Designing a minibinder against a bacterial AMP-binding enzyme

This site on an AMP-binding enzyme from the Terrabacteria group posed a twofold chemical problem: exposed strand edges offered backbone hydrogen bonds, while the largely nonpolar surface between them called for well-fitted side chains. All structures and binding outcomes here were predicted by computation, not measured in an assay.

Target sequence: MIVDGWLATGDRMSTNGDGVLTFVGRTKQIIVHDGSNICPQEVEDALQEHPDVSGAVAVGIHDLVHGENVRAYVTLLPNDPAPTESELITFARDRIGYKAPTSIVVLDQLPLNATGKVNRVAIRAMANQAAS

Starting binder, 88 residues: RSFRERFELALDDFLKGRGFHDAEIFLLRVREKGLPSMANIVIFVKQEVSKDDFRAIDSFIRDFIANDPESPFDVNRVRVIIVFVPPQ

In silico complex, binder last:
Amino acid sequence: MIVDGWLATGDRMSTNGDGVLTFVGRTKQIIVHDGSNICPQEVEDALQEHPDVSGAVAVGIHDLVHGENVRAYVTLLPNDPAPTESELITFARDRIGYKAPTSIVVLDQLPLNATGKVNRVAIRAMANQAAS
Amino acid sequence: RSFRERFELALDDFLKGRGFHDAEIFLLRVREKGLPSMANIVIFVKQEVSKDDFRAIDSFIRDFIANDPESPFDVNRVRVIIVFVPPQ
């Protein structure tokens, strides 16, 4: 939901309708799926147990039925064959059950701040556009 | 220089020319099996972005991608997202 300064992923942003977001405050960390709280770190830790995953970021995305679904953005180590989205989801589900992502996006790199930390706002901005 | 480096430098110069100084640019390449890469370009700016600004930035990005023979992207699989971060 992108109205009056709030986005479906729990970020506090507003939109003017053309792909411009205005950041208006700190983002919540907790993902609420079917009324249950999911900590992004738990999802990220589970995915990073996979030998081919080099980085992981989990966010909530708006869903009309579930409130939010978990989407993860991962980077992979160079392997052939690379794990599929389905394999990564199953891997996570075996470890954390219902908290596992419902979708996984593979990036060539995670967006990093000048300090070398992941820019989660960039991830959430990308997630909000893909949800449309 | 790589495509990423050429793109980020060109876009930064274009943004400065439109009054967006200190922009932070992220070119995020989404890998999809059997498809050309999708690009998500996330740009953080410290000035308000008009509809005319968005259209100009969007057009610049798509033209750069379409005209660079080393681009790994399909211009129809590009998303441009601008995040205005107001001063506190």

The binder's first strand and the following loop paired with target Asp108 and Val106, and its third strand paired with target Gly19, Leu21 and Phe23. Between them, binder side chains covered target Pro111 and the helix bearing Val121, Ala122, Ala125 and Met126. Each step mutated the best binder so far, called the template.

The first step, Lys33Glu, gave an estimated affinity higher than that of the starting design. The lysine, in a binder loop, had made no steady contact. The glutamate rested against target Thr84 and hydrogen-bonded to the backbone of Glu85, while binder Arg31 gained a bond to the backbone of target Pro83. A carboxylate suits a backbone amide, so anchoring this loop plausibly explained the gain. Glu33 entered the template.

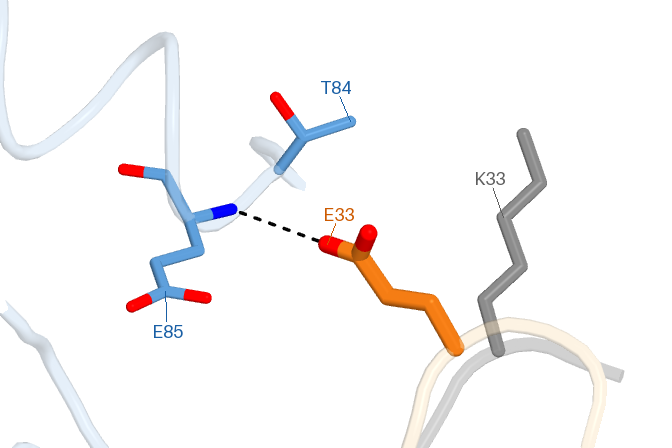
Lys33Glu beside target Thr84 and Glu85, with the old side chain in gray, the new one in orange and target residues in blue. In every panel, a dashed line is a polar contact in that particular model; some don't hold up in repeat predictions, and the text doesn't count them.

With Phe54Tyr, the binder was predicted to bind as before. Either ring, projecting from the second helix, lay against target Asp18, Gly19 and Val20, and the hydroxyl added no bond to the target. The template stayed unchanged.

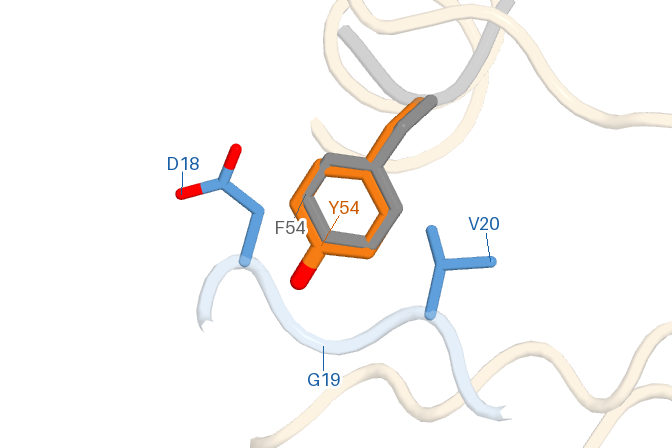
Phe54Tyr with target Asp18, Gly19 and Val20.

Lys51Val + Pro86Ile left the modelled complex about as stable and was not kept. The second helix lost its salt bridge from Lys51 to target Asp18, and loop position 86 exchanged packing on target Thr22 for a glancing touch on Phe23. Neither original contact appeared essential.

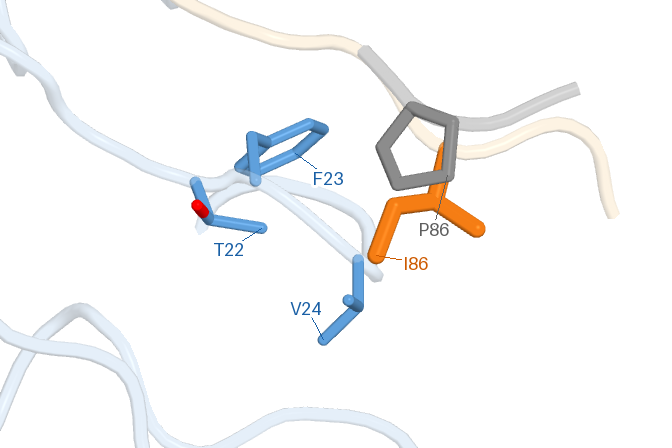
Pro86Ile with target Thr22, Phe23 and Val24.

The Phe26Tyr variant's estimated affinity was close to the template's. This first-strand ring gained a hydrogen bond to target Asn119 and stayed on Pro111, but left Leu112 and Ala122; binder Arg31 also lost its bond to target Pro83. Gains and losses may have cancelled, and Phe26 remained.

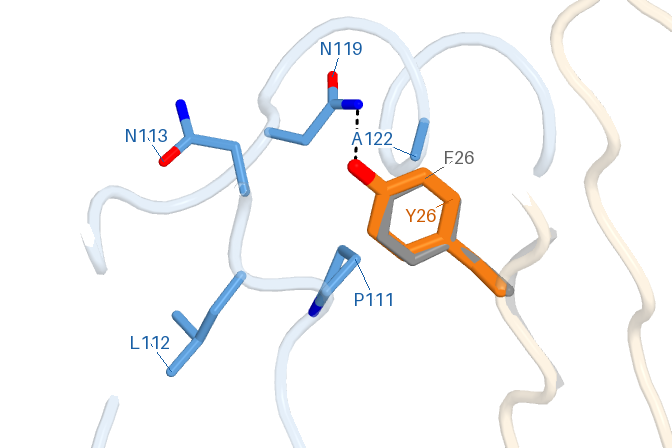
Phe26Tyr among target Pro111, Leu112, Asn119 and Ala122.

Carrying Phe54Tyr + Ile82Val + Phe84Tyr, the binder was predicted to bind more readily and became the template. Tyr54 covered the same target loop as before. In the third strand, Val82 kept the backbone bonds to target Gly19 and Leu21, and Tyr84 kept those to Leu21 and Phe23 while losing contact with Thr22. These contacts did not explain the gain. Phe54Tyr alone had been neutral, which pointed to the strand mutations or the combination.

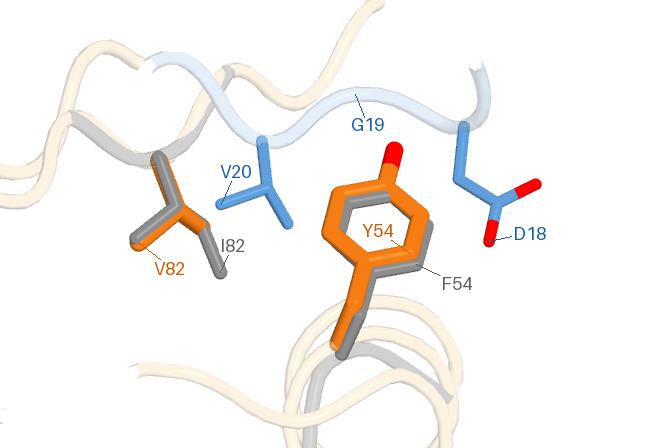
Phe54Tyr and Ile82Val near target Asp18, Gly19 and Val20.

Leu28Ile destabilized the modelled complex and was dropped. Both first-strand side chains touched target Pro111 and Met126, but isoleucine met Leu107 instead of Gln109. The binder's Arg31 and Glu33 also lost their contacts with target Pro83, Thr84 and Glu85. Branching nearer the backbone may have fitted less well, despite similar hydrophobicity.

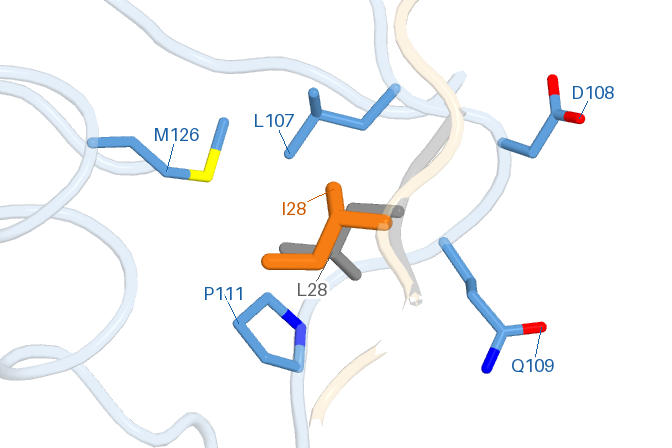
Leu28Ile among target Leu107, Gln109, Pro111 and Met126.

For Val82Asp, estimated affinity fell below the template's, so Val82 stayed. The aspartate lay against target Val20 and preserved the backbone bond to Leu21, but lost the one to Gly19. Aspartate favors strands poorly, and its charge beside a nonpolar residue probably added a cost.

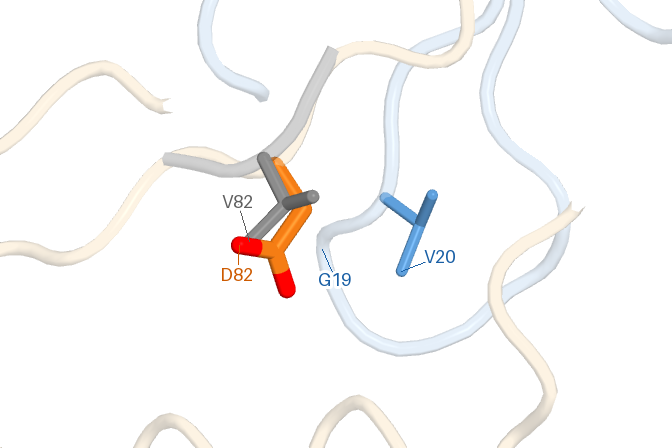
Val82Asp beside target Gly19 and Val20.

With Phe44Leu, the binder was expected to bind more readily, and the mutation was carried forward. On the second strand, phenylalanine had touched target Val121 and Ala122, whereas leucine touched only Val121. The binder loop also lost contacts with target Pro83 and Thr84. Fewer contacts did not account for an improvement, though the smaller side chain may have sat more easily against the helix.

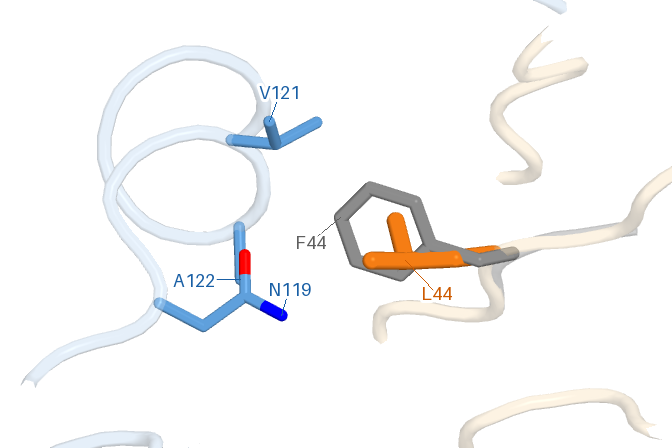
Phe44Leu near target Asn119, Val121 and Ala122.

Arg31Leu + Tyr84Arg made little difference to predicted stability and was set aside. Leu31 kept the backbone bond to target Val106 and extended its packing to Leu107 and Asp108. Arg84 kept the pairing with target Leu21 and Phe23. Both positions seemed to work mainly through their backbones.

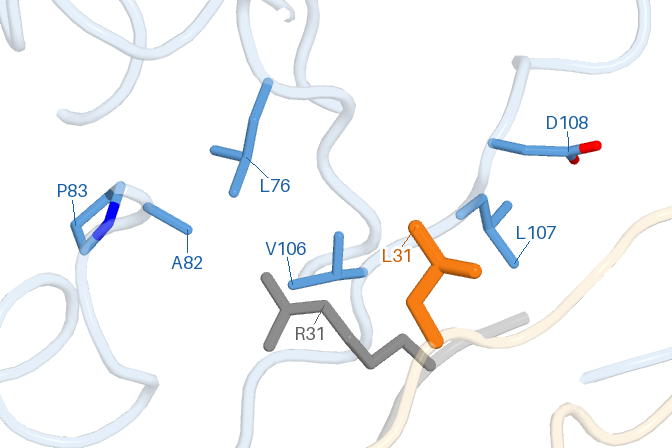
Arg31Leu near target Val106, Leu107 and Asp108.

Phe26Tyr, tried on the newer template, again gave a similar estimated affinity. This time the ring retained its packing on target Pro111, Asn119 and Ala122. Both it and binder Glu24 hydrogen-bonded to target Asn119, and the loop contacts with Pro83 and Thr84 returned. The new bonds perhaps only replaced bonds to water, and the mutation was not adopted.

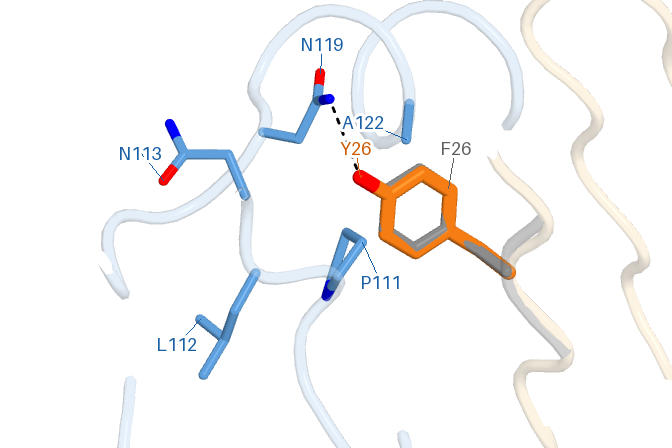
Phe26Tyr with target Pro111, Asn119 and Ala122.

With Tyr54Phe + Ile81Arg + Val83Phe, the binder was predicted to bind far less readily, and the template stood. Third-strand Ile81 had covered target Leu21, Ala125, Met126 and Gln129; arginine gave all that up for a hydrogen bond to the backbone of Asn128. Phe83 reached beyond target Leu21 to Met13 and Ala125, while Phe54 lost steady contact and binder Val85 left target Phe23. Lost nonpolar packing and crowding were plausible causes, but could not be separated.

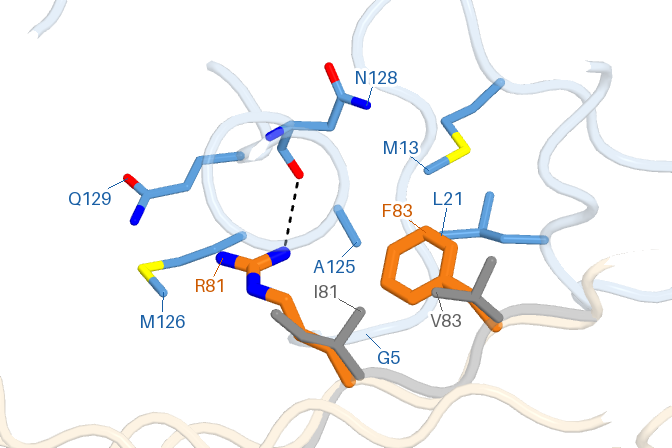
Ile81Arg and Val83Phe among target Met13, Leu21, Ala125, Met126, Asn128 and Gln129.

Arg29Lys + Asn40Ile stabilized the modelled complex, and both entered the template. Lys29 preserved the first strand's backbone bonds to target Asp108, and second-strand Ile40 lay on Met126 as asparagine had. Binder Phe26 regained target Leu112, and the loop regained Pro83 and Thr84. Isoleucine is a natural partner for methionine and favors strands, but neither mutation was tested alone.

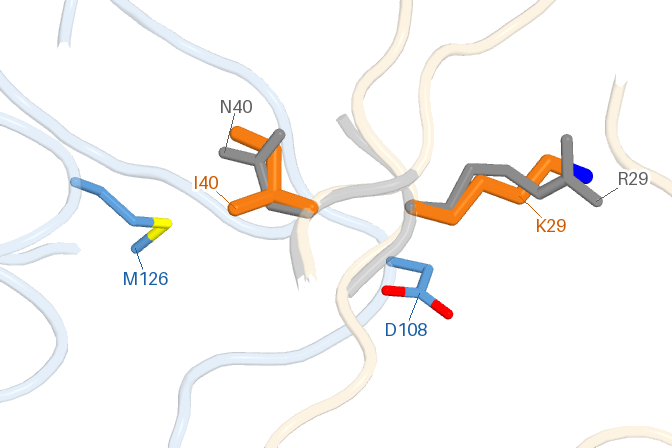
Arg29Lys and Asn40Ile with target Asp108 and Met126.

The estimated affinity of Leu28Phe + Tyr54Phe + Ile81Ala was far below the template's, and it was discarded. Phe28 traded target Gln109 for Leu107 and Ala122, while Ala81 lost Leu21 and Ala125 and reached only Gln129. Phe54 kept the tyrosine's contacts. Extra bulk at 28, a gap at 81, or both probably spoiled the fit against the target helix.

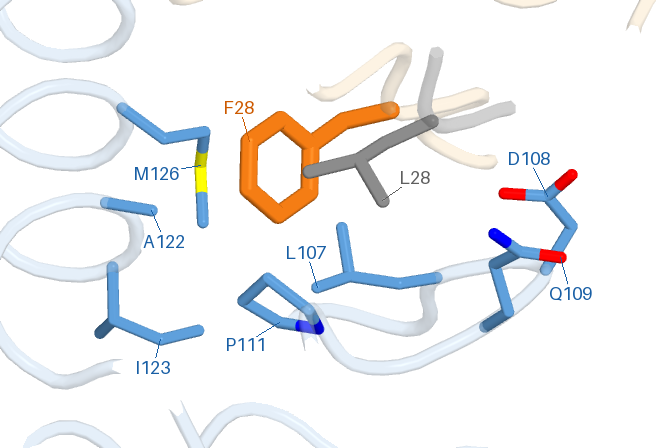
Leu28Phe among target Leu107, Gln109, Pro111, Ala122 and Met126.

Bearing Glu24Leu + Leu28Lys + Leu44Gln, the binder was expected to bind much less readily and was not retained. First-strand position 24 only grazed the target before and after. Lys28 and Gln44 kept the leucines' packing partners and added hydrogen bonds to the target's Leu110 backbone and Asn119, respectively. Those bonds likely failed to repay the cost of placing polar groups against nonpolar surface.

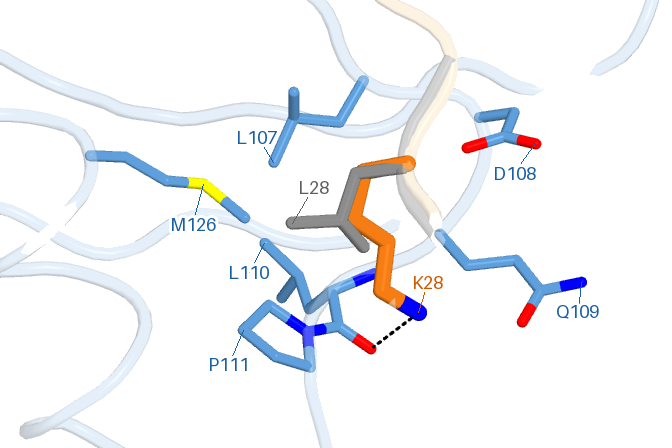
Leu28Lys with target Gln109, Leu110, Pro111 and Met126.

Val83Ile left predicted stability essentially unchanged. The longer third-strand side chain reached target Val121 and Ala125 as well as Leu21, so there seemed to be room for modest growth but no reward. Val83 remained.

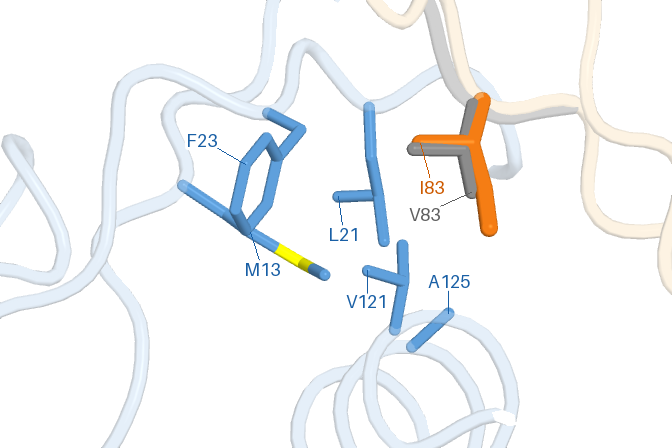
Val83Ile among target Leu21, Val121 and Ala125.

The Phe26Trp variant's estimated affinity was near the template's. Tryptophan retained contact with target Pro111, Leu112, Asn119 and Ala122 and hydrogen-bonded to the Leu112 backbone. As with tyrosine, a polar addition to the ring brought no clear benefit, and it was not kept.

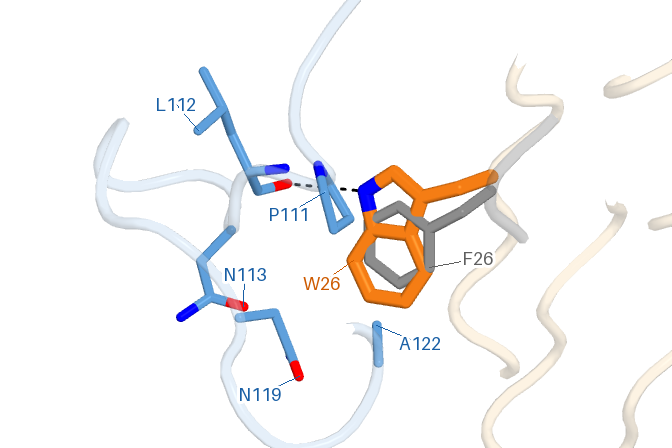
Phe26Trp among target Pro111, Leu112, Asn119 and Ala122.

With Val49Thr + Arg79Glu, the binder was predicted to bind much as before, leaving the template in place. In its loop, Thr49 touched target Val20 just as the similarly shaped valine had. Third-strand Glu79 rested against target Gln129 without arginine's hydrogen bond to that backbone, suggesting the bond mattered little.

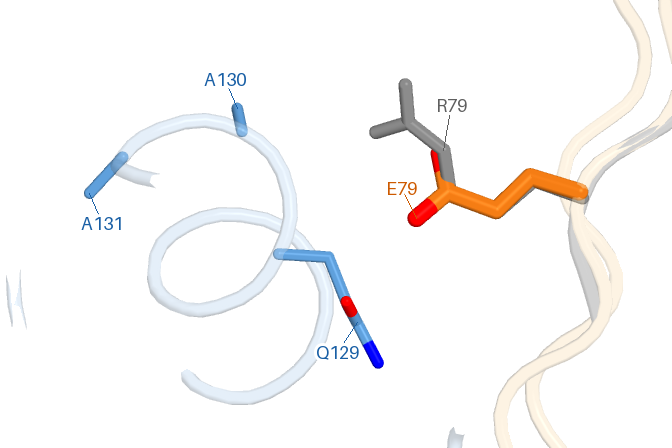
Arg79Glu near target Gln129, Ala130 and Ala131.

The best design was therefore the template carrying Arg29Lys + Lys33Glu + Asn40Ile + Phe44Leu + Phe54Tyr + Ile82Val + Phe84Tyr. It was predicted to bind far better than the starting design, with a confidently modelled interface.

Final binder: RSFRERFELALDDFLKGRGFHDAEIFLLKVREEGLPSMAIIVILVKQEVSKDDYRAIDSFIRDFIANDPESPFDVNRVRVIVVYVPPQ

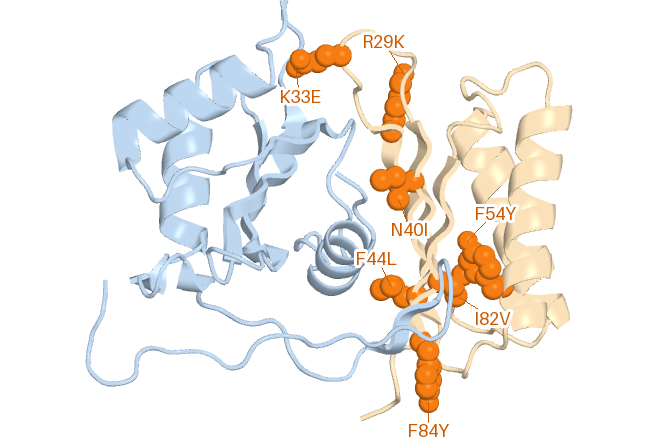
The final complex, with the target in pale blue, the binder in pale orange and side chains that differ from the start as orange spheres.

The predictions favored a binder that paired with both target edges, through positions 29 and 31 at target Asp108 and Val106, and through 82 and 84 at Gly19, Leu21 and Phe23. Side chains at 31 and 84 could vary, but 82 favored valine over aspartate. In the loop, Glu33 was preferred to lysine for reaching the backbone of target Glu85.

Between the edges, the predictions favored aliphatic side chains on the binder: Leu28 against target Pro111 and Met126, Leu44 against Val121, Ile81 against Leu21 and Ala125, and valine or isoleucine at 83. Ile40 against target Met126 was supported only alongside Lys29. Any of the aromatic rings tried served at 26, as did phenylalanine or tyrosine at 54. The changes to avoid were aspartate at 82 and replacements of Leu28 or Ile81, although Ile81 was changed only in combinations. Extra hydrogen bonds did not rescue designs that put polar groups into this nonpolar core.